Interviewer: The starting design is a nanobody against YurZ, an alkylhydroperoxidase/carboxymuconolactone decarboxylase family protein from Pseudomonadota, both numbered sequentially.

Target: MKVHCKDAIWNRPGLDRRTRSFLNLAMISALNRPHELKLHIRGAINNGLSKKEIQEVFLQVCIYCGVPAAIESFRIAREVFEEIAQNG

Nanobody: EVQLVESGGGLVQPGGSLRLSCAASGRTSIIAAMAWFRQAPGQEREFVAGIHLLIETTLYADSVRGRFTNSRDNSKNTLYLQMNSLRAEDTAVYYCAAGTPRGAGKVRKEEGYAYWGQGTLVTVSS

Here is the predicted structure of the unmutated complex.
Amino acid sequence: MKVHCKDAIWNRPGLDRRTRSFLNLAMISALNRPHELKLHIRGAINNGLSKKEIQEVFLQVCIYCGVPAAIESFRIAREVFEEIAQNG
Amino acid sequence: EVQLVESGGGLVQPGGSLRLSCAASGRTSIIAAMAWFRQAPGQEREFVAGIHLLIETTLYADSVRGRFTNSRDNSKNTLYLQMNSLRAEDTAVYYCAAGTPRGAGKVRKEEGYAYWGQGTLVTVSS
Repeated sequence: MKVHCKDAIWNRPGLDRRTRSFLNLAMISALNRPHELKLHIRGAINNGLSKKEIQEVFLQVCIYCGVPAAIESFRIAREVFEEIAQNG
Repeated sequence: EVQLVESGGGLVQPGGSLRLSCAASGRTSIIAAMAWFRQAPGQEREFVAGIHLLIETTLYADSVRGRFTNSRDNSKNTLYLQMNSLRAEDTAVYYCAAGTPRGAGKVRKEEGYAYWGQGTLVTVSS
């Protein structure tokens, strides 16, 4: 049920998985969900999104959703990038 | 469908320098990490230096930090390893490796890399 709904949406042809990752990062950043954001940043990198592309998402969030959410999102992204650089 | 070709190995005296090259060809758009590993006789293959291309960071084994520099020419899909202050214990076959986004979270580990070159021999000896 819950797993079925998630798989159904991510597999739909209307948007590819890369595009869905961009959307998820923006929504989770704007909703200020830091634990979930950290997981989805790692997932986005696994789907091939670059550091620059992830940062562009948070710049868009800053303009339309507010500076505090964007600042927190940049801080969380830096944390993920540092973890990969140290533990990778 | 990614091919990796190493070059630049050879014989060098202790304290000397060498520059290794690794040219990537084929479906290079899927490469998210590139690295050098080395294997000395009787030893397991070990990580030397790597680049995570998506987050743009370079990693080094402690044994080579400060002596080796890893770099990449984005326009040519070529990975370079500048090896300075070479020591006898640097003698090994050096392998170039490339990995996809899912493998790139393990830049230091062999299992993070799906594509490998044939290796180039570096001998550091008087």

How does it sit?

Designer: The structures and binding changes here all come from computation, not measurement. In the binder's CDR2, Leu54 and Ile55 cover the target's Ile45, with Leu54 reaching the Gly48 loop and Ile55 reaching Phe81 and Ile84. His52 also meets Ile84, while Thr57 and Leu59 rest on Ala85. In CDR3, Pro101 lies against the target's Asn46 and Gly48, and Arg108 shares a backbone hydrogen bond with its Gly88.

Interviewer: What does the binder substitution L59I do, where leucine touches the target's Ala85?

Designer: It is expected to enhance affinity, making this variant the current lead. Isoleucine keeps Ala85, while the binder's His52 and Thr57 lose their packing. The contacts don't explain the gain.

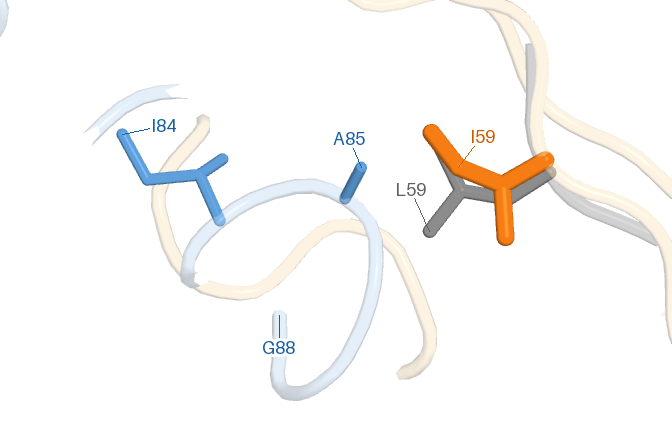
L59I near Ile84, Ala85 and Gly88, with the old side chain gray, the new one orange and target residues blue. Throughout, dashed lines are the polar contacts of just the one model drawn; the description keeps to bonds found in a majority of the models.

Interviewer: And I55E with R102K? Ile55 sits on the target's Ile45, Phe81 and Ile84, while Arg102 grazes Asn46.

Designer: Affinity is expected to fall sharply, and no reliable pose emerges. Burying a charge in that hydrophobic patch is plausibly costly, though the substitutions aren't separated.

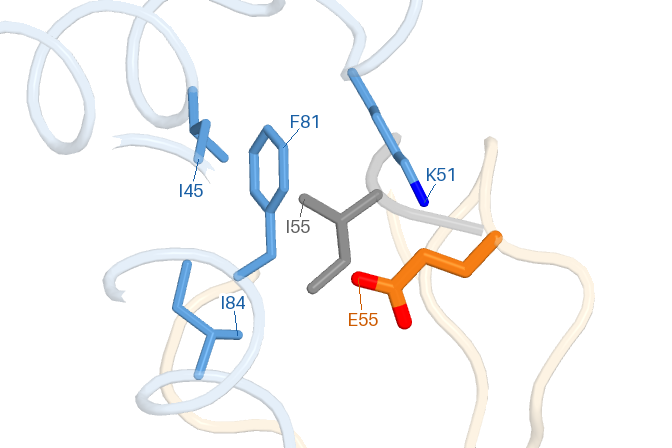
I55E on the earlier pose, near Ile45, Lys51, Phe81 and Ile84.

Interviewer: What about L54V with I59L? Leu54 contacts the target's Ile45, Gly48, Ser50 and Lys51 backbone, and Ile59 its Ala85.

Designer: A large reduction in affinity is expected, with the placement uncertain. Returning to Leu59 undoes the earlier gain, and valine may be too short to span the loop.

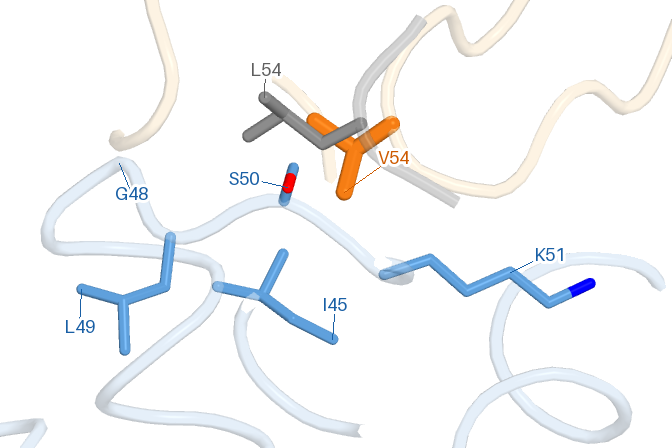
L54V beside Ile45 and the Gly48 to Lys51 stretch.

Interviewer: Take P101V and A104M. Pro101 lies on the target's Asn46 and Gly48, and Ala104 brushes Ile84.

Designer: Together they are expected to reduce affinity greatly. Valine retains only Gly48, and methionine merely skims Asn46, so the added bulk apparently finds nothing to fill.

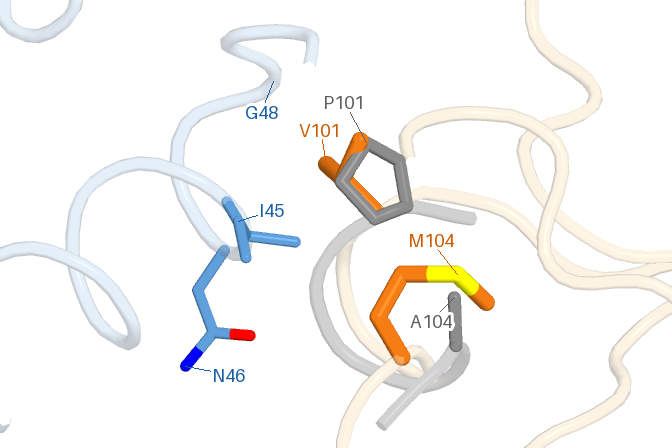
P101V and A104M near Ile45, Asn46 and Gly48.

Interviewer: How do T57I, P101S and G105N fare? That proline changes again, Thr57 now just grazes the target's Ala85, and Gly105 its Ile84 and Gly88.

Designer: The trio is expected to enhance affinity and becomes the current lead. Ile57 packs against Ala85, Ser101 hydrogen-bonds to the Asn46 backbone, and Asn105 leans on Arg42 and bonds to its backbone. The binder's Ile55 adds Lys51, and Arg102 bonds to Asn47, though near the like-charged Arg17. Small polar groups probably suit this helix's exposed backbone, but the credit is shared.

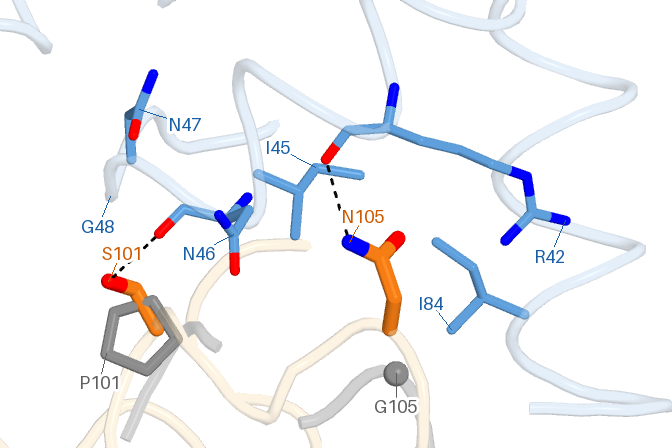
P101S and G105N near Arg42, Asn46 and Asn47.

Interviewer: Then L54I, R102K and G103A? Leu54 spans the target's loop, Arg102 has that Asn47 bond, and Gly103 brushes Asn46.

Designer: Expected affinity drops steeply, and the model cannot settle on a pose. Altered branching at 54 or a stiffer CDR3 could be responsible.

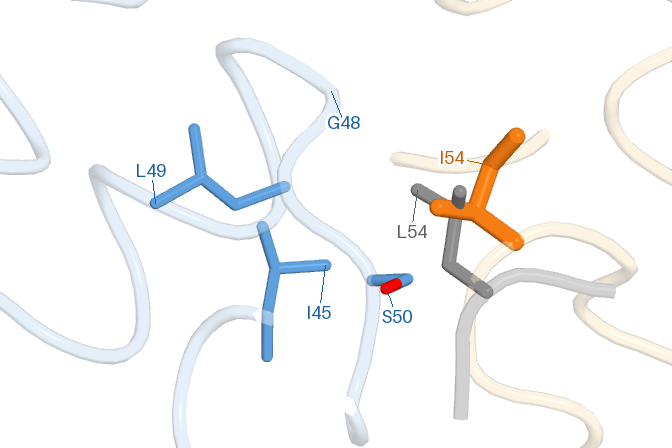
L54I beside Ile45, Gly48, Leu49 and Ser50.

Interviewer: What of V107I and E110P? Val107 rests on the target's Ile84, and Glu110 has no lasting contact.

Designer: Affinity is expected to stay about level, so the current lead stands. Ile107 only skims Ile84 and Gly88, Pro110 stays clear, and the binder's Arg108 stops packing on Gln86. Opposing effects could be cancelling.

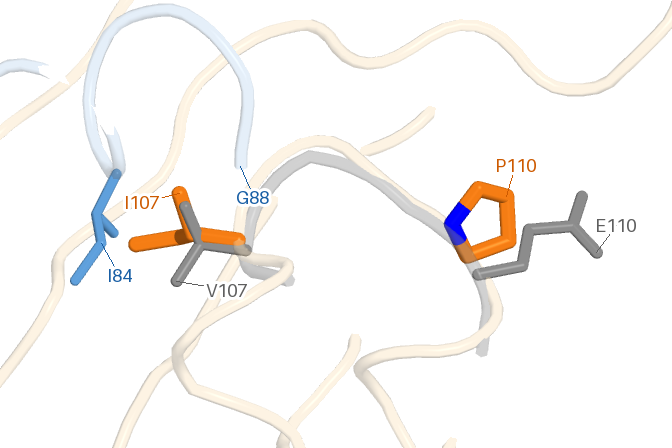
V107I and E110P, with Ile84 and Gly88.

Interviewer: Suppose V107I, at that Ile84 contact, comes with A33Q, where the CDR1 alanine doesn't engage the target.

Designer: That pairing is expected to enhance affinity, and both substitutions enter the current lead. Ile107 packs against Ile84 and Asn105 gains another hydrogen bond to Arg42, although Arg108 again gives up its Gln86 packing. Gln33 makes no steady contact, so any contribution is presumably indirect.

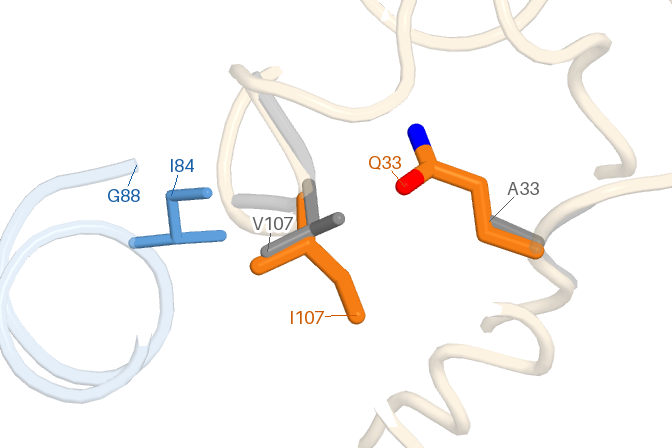
V107I and A33Q, with Ile84 and Gly88.

Interviewer: What does N105Q do to the asparagine's hold on the target's Arg42?

Designer: It is expected to reduce affinity. Yet glutamine keeps those contacts and adds a hydrogen bond to Asn46. Perhaps the longer, more flexible side chain costs more to fix in place.

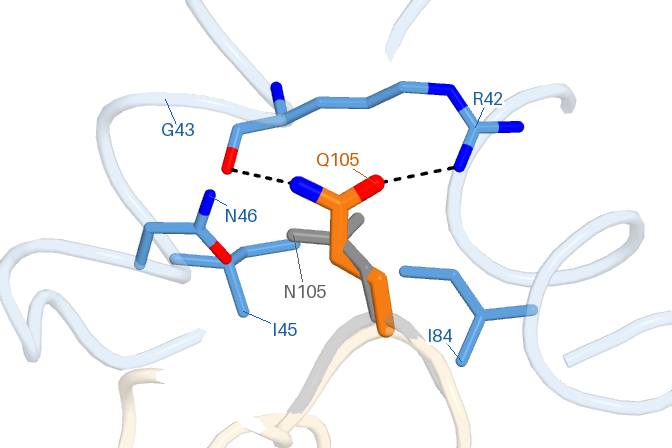
N105Q near Arg42 and Asn46.

Interviewer: And L54F with K109A? Leu54 covers the target's Ile45 and loop, and Lys109 lies against Gly88.

Designer: The expected loss of affinity is large. Phenylalanine keeps the loop but misses Ile45, and alanine leaves Gly88, though Ile107 gains a backbone bond there. Poorer packing at either site may be to blame.

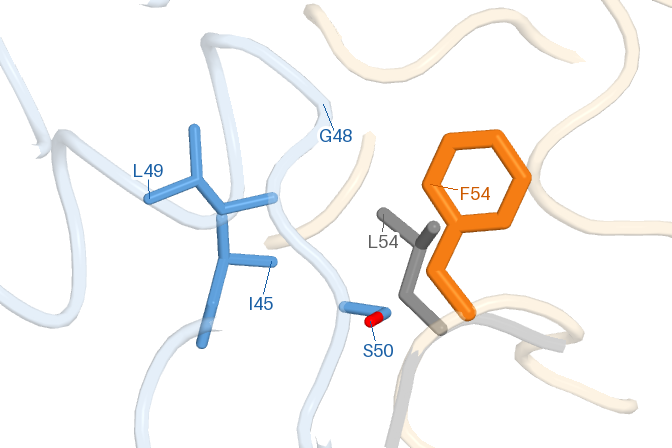
L54F near Ile45, Gly48, Leu49 and Ser50.

Interviewer: Consider S101T and I107G. Ser101 bonds to the target's Asn46 backbone, and Ile107 covers Ile84.

Designer: These are expected to reduce affinity markedly. Threonine preserves the bond and adds Gly48. Glycine abandons Ile84 and takes over Arg108's backbone bond to Gly88, while Asn105 and Lys109 lose packing. CDR3 seems to rearrange, though either substitution could contribute.

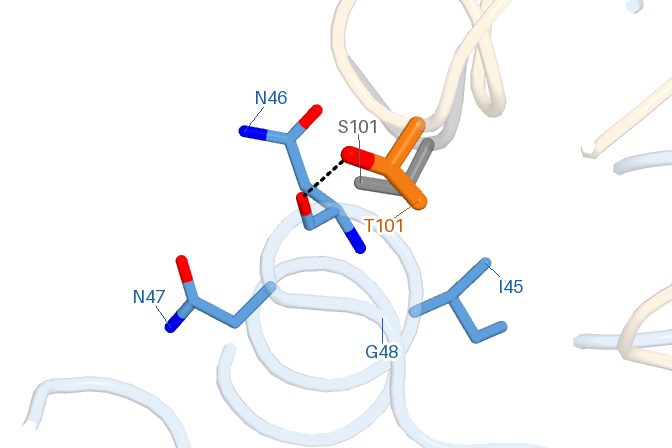
S101T near Ile45, Asn46, Asn47 and Gly48.

Interviewer: What about L54F, I55F and I107Y, replacing residues that cover the target's Ile45, Phe81 and Ile84?

Designer: Far lower affinity is expected, with no trustworthy pose. Three aromatic rings may overcrowd a surface that accommodates aliphatic side chains.

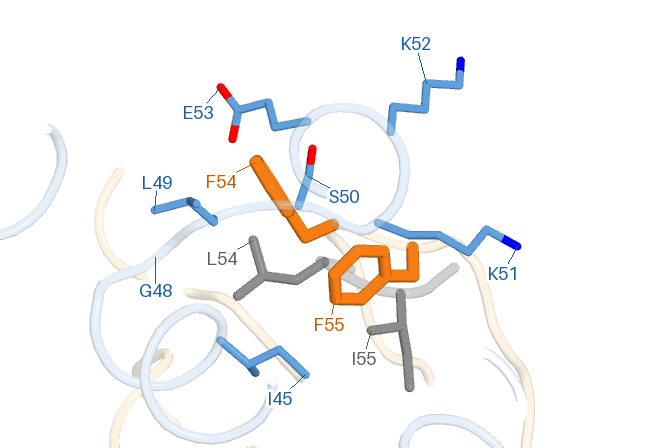
I55F and L54F on the earlier pose, near Ile45 and the Gly48 to Glu53 stretch.

Interviewer: Ala104 has only glancing contact with the target's Ile45 and Ile84. What happens with A104D?

Designer: The substitution is expected to reduce affinity. Aspartate just grazes Asn46, Asn105 loses its hydrogen bonds to Arg42, and Leu54 leaves Ile45. A charge beside hydrophobic residues may displace the loop.

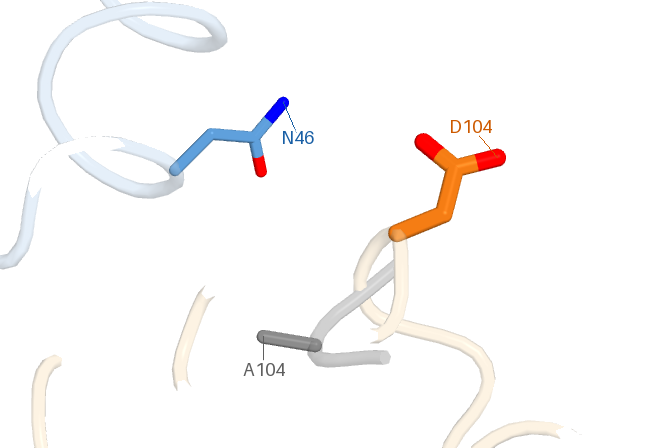
A104D near Asn46, with the old binder laid onto the new pose.

Interviewer: How about I55T, N105D and K106Y? Ile55 fills the target's hydrophobic patch, Asn105 holds Arg42, and Lys106 brushes Gly88.

Designer: Affinity is expected to suffer badly. Aspartate forms a salt bridge with Arg42, but threonine keeps only Phe81, and tyrosine still just brushes Gly88. Ser101's bond and Ile107's packing also disappear. The charge pair apparently cannot offset these losses.

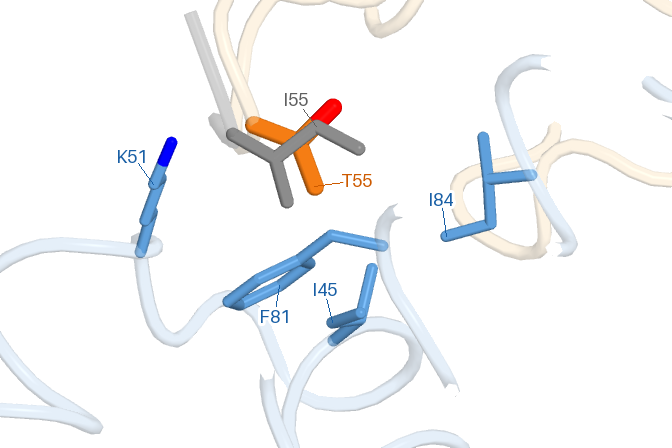
I55T near Ile45, Lys51, Phe81 and Ile84.

Interviewer: And N105F with E111D? Asn105 bonds to the target's Arg42, while Glu111 has no steady partner.

Designer: A steep decline in affinity is expected. Phenylalanine lies against Arg42 and Ile84 without hydrogen bonds, and Asp111 stays unengaged. The missing bonds may matter, but this pair cannot establish that.

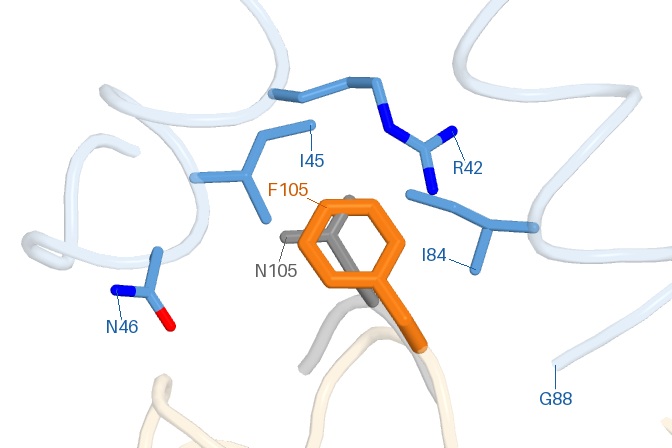
N105F near Arg42, Ile45, Asn46 and Ile84.

Interviewer: In the current lead, Arg102 only skims the target's Asn46 and Asn47. What does R102P do?

Designer: It is expected to reduce affinity severely. Proline packs against Asn46 and Gly48, but Ser101 and Asn105 both lose their bonds to the target's backbone. Its rigid ring probably reshapes CDR3.

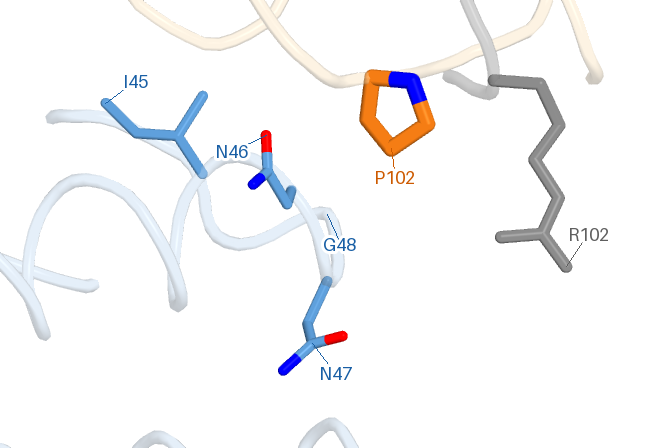
R102P near Asn46, Asn47 and Gly48, with the old binder laid onto the new pose.

Interviewer: What about I59T, where isoleucine rests on the target's Ala85?

Designer: Expected affinity is essentially unchanged, and Ile59 stays. Threonine keeps the packing and bonds to Ala85's backbone. Arg108 gains packing, while Leu54 loses Ile45 and Lys109 loses Gly88. Isoleucine and threonine both branch close to the backbone, unlike leucine, which may be what suits this position.

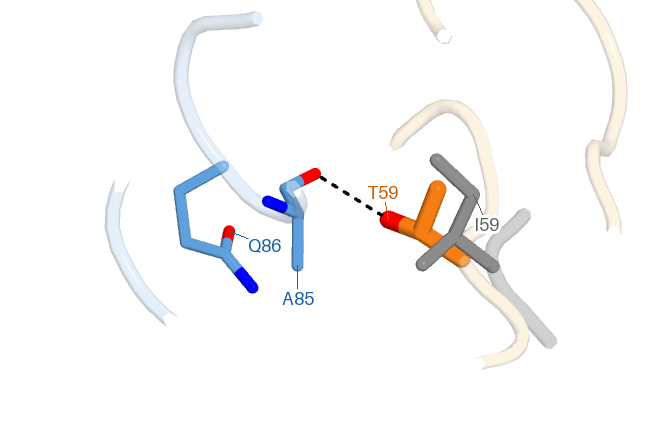
I59T beside Ala85 and Gln86.

Interviewer: And R108F? The arginine hydrogen-bonds to the target's backbone at Ala85, Gln86 and Gly88.

Designer: Much weaker affinity is expected, and the pose becomes uncertain. Arginine likely caps the carbonyls exposed at the helix end, which a phenyl ring cannot do.

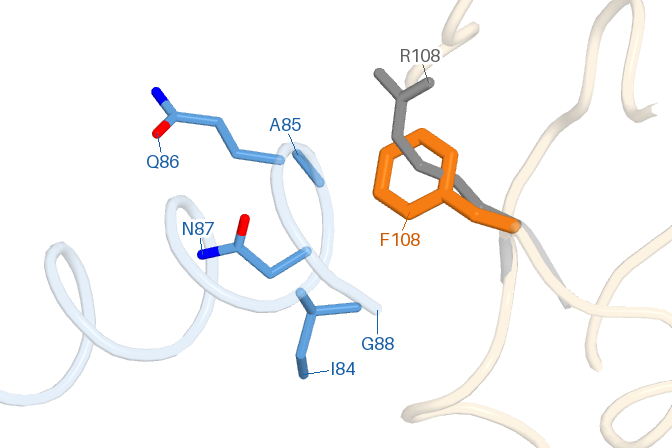
R108F on the earlier pose, beside Ile84 to Gly88.

Interviewer: What does N105F do alone, in place of the asparagine bonded to the target's Arg42?

Designer: By itself it is expected to reduce affinity greatly. The ring touches Arg42, Ile45, Asn46 and Ile84, but the hydrogen bonds vanish and Leu54 loses Ile45. Broader packing seems a poor substitute for a compact polar fit.

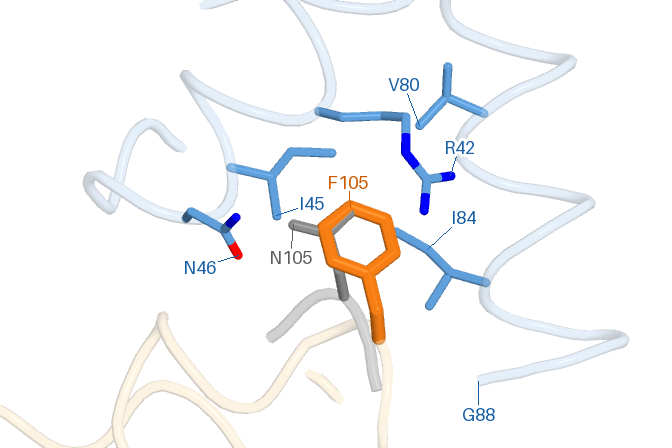
N105F near Arg42, Ile45, Asn46 and Ile84.

Interviewer: Which design comes out best overall?

Designer: The current lead, carrying A33Q, T57I, L59I, P101S, G105N and V107I. It is expected to enhance affinity greatly over the start, and its modelled interface is confident.

Final sequence: EVQLVESGGGLVQPGGSLRLSCAASGRTSIIAQMAWFRQAPGQEREFVAGIHLLIEITIYADSVRGRFTNSRDNSKNTLYLQMNSLRAEDTAVYYCAAGTSRGANKIRKEEGYAYWGQGTLVTVSS

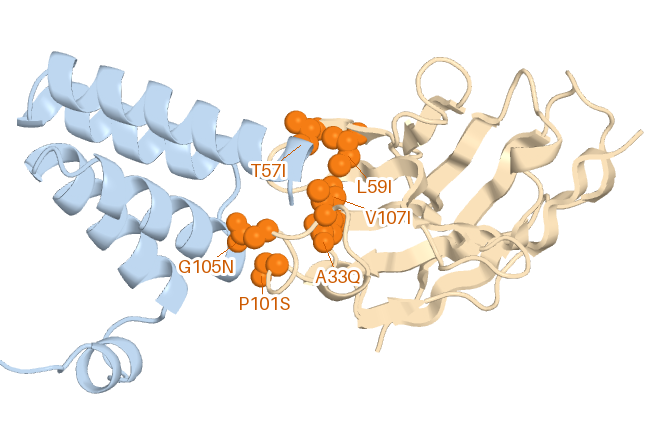
The final complex, target pale blue and binder pale orange, with side chains that differ from the start as orange spheres.

Interviewer: So what does this target want from a binder?

Designer: The predictions favor aliphatic cover of its Ile45, Phe81, Ile84 and Ala85, supplied by the binder's Leu54, Ile55, Ile57 and Ile107, with isoleucine or threonine at 59. Around that patch they favor well-placed hydrogen bonds: Ser101 to the target's Asn46, Asn105 to its Arg42, and Arg108 to the backbone at its helix end.

They argue against aspartate at 104, proline at 102, glutamine or phenylalanine at 105, and phenylalanine at 108. Replacing Leu54 or Ile55 also looks risky, though those substitutions appear only in combinations. Extra contacts are no guarantee of better predicted affinity, especially when they displace the bonds anchoring CDR3.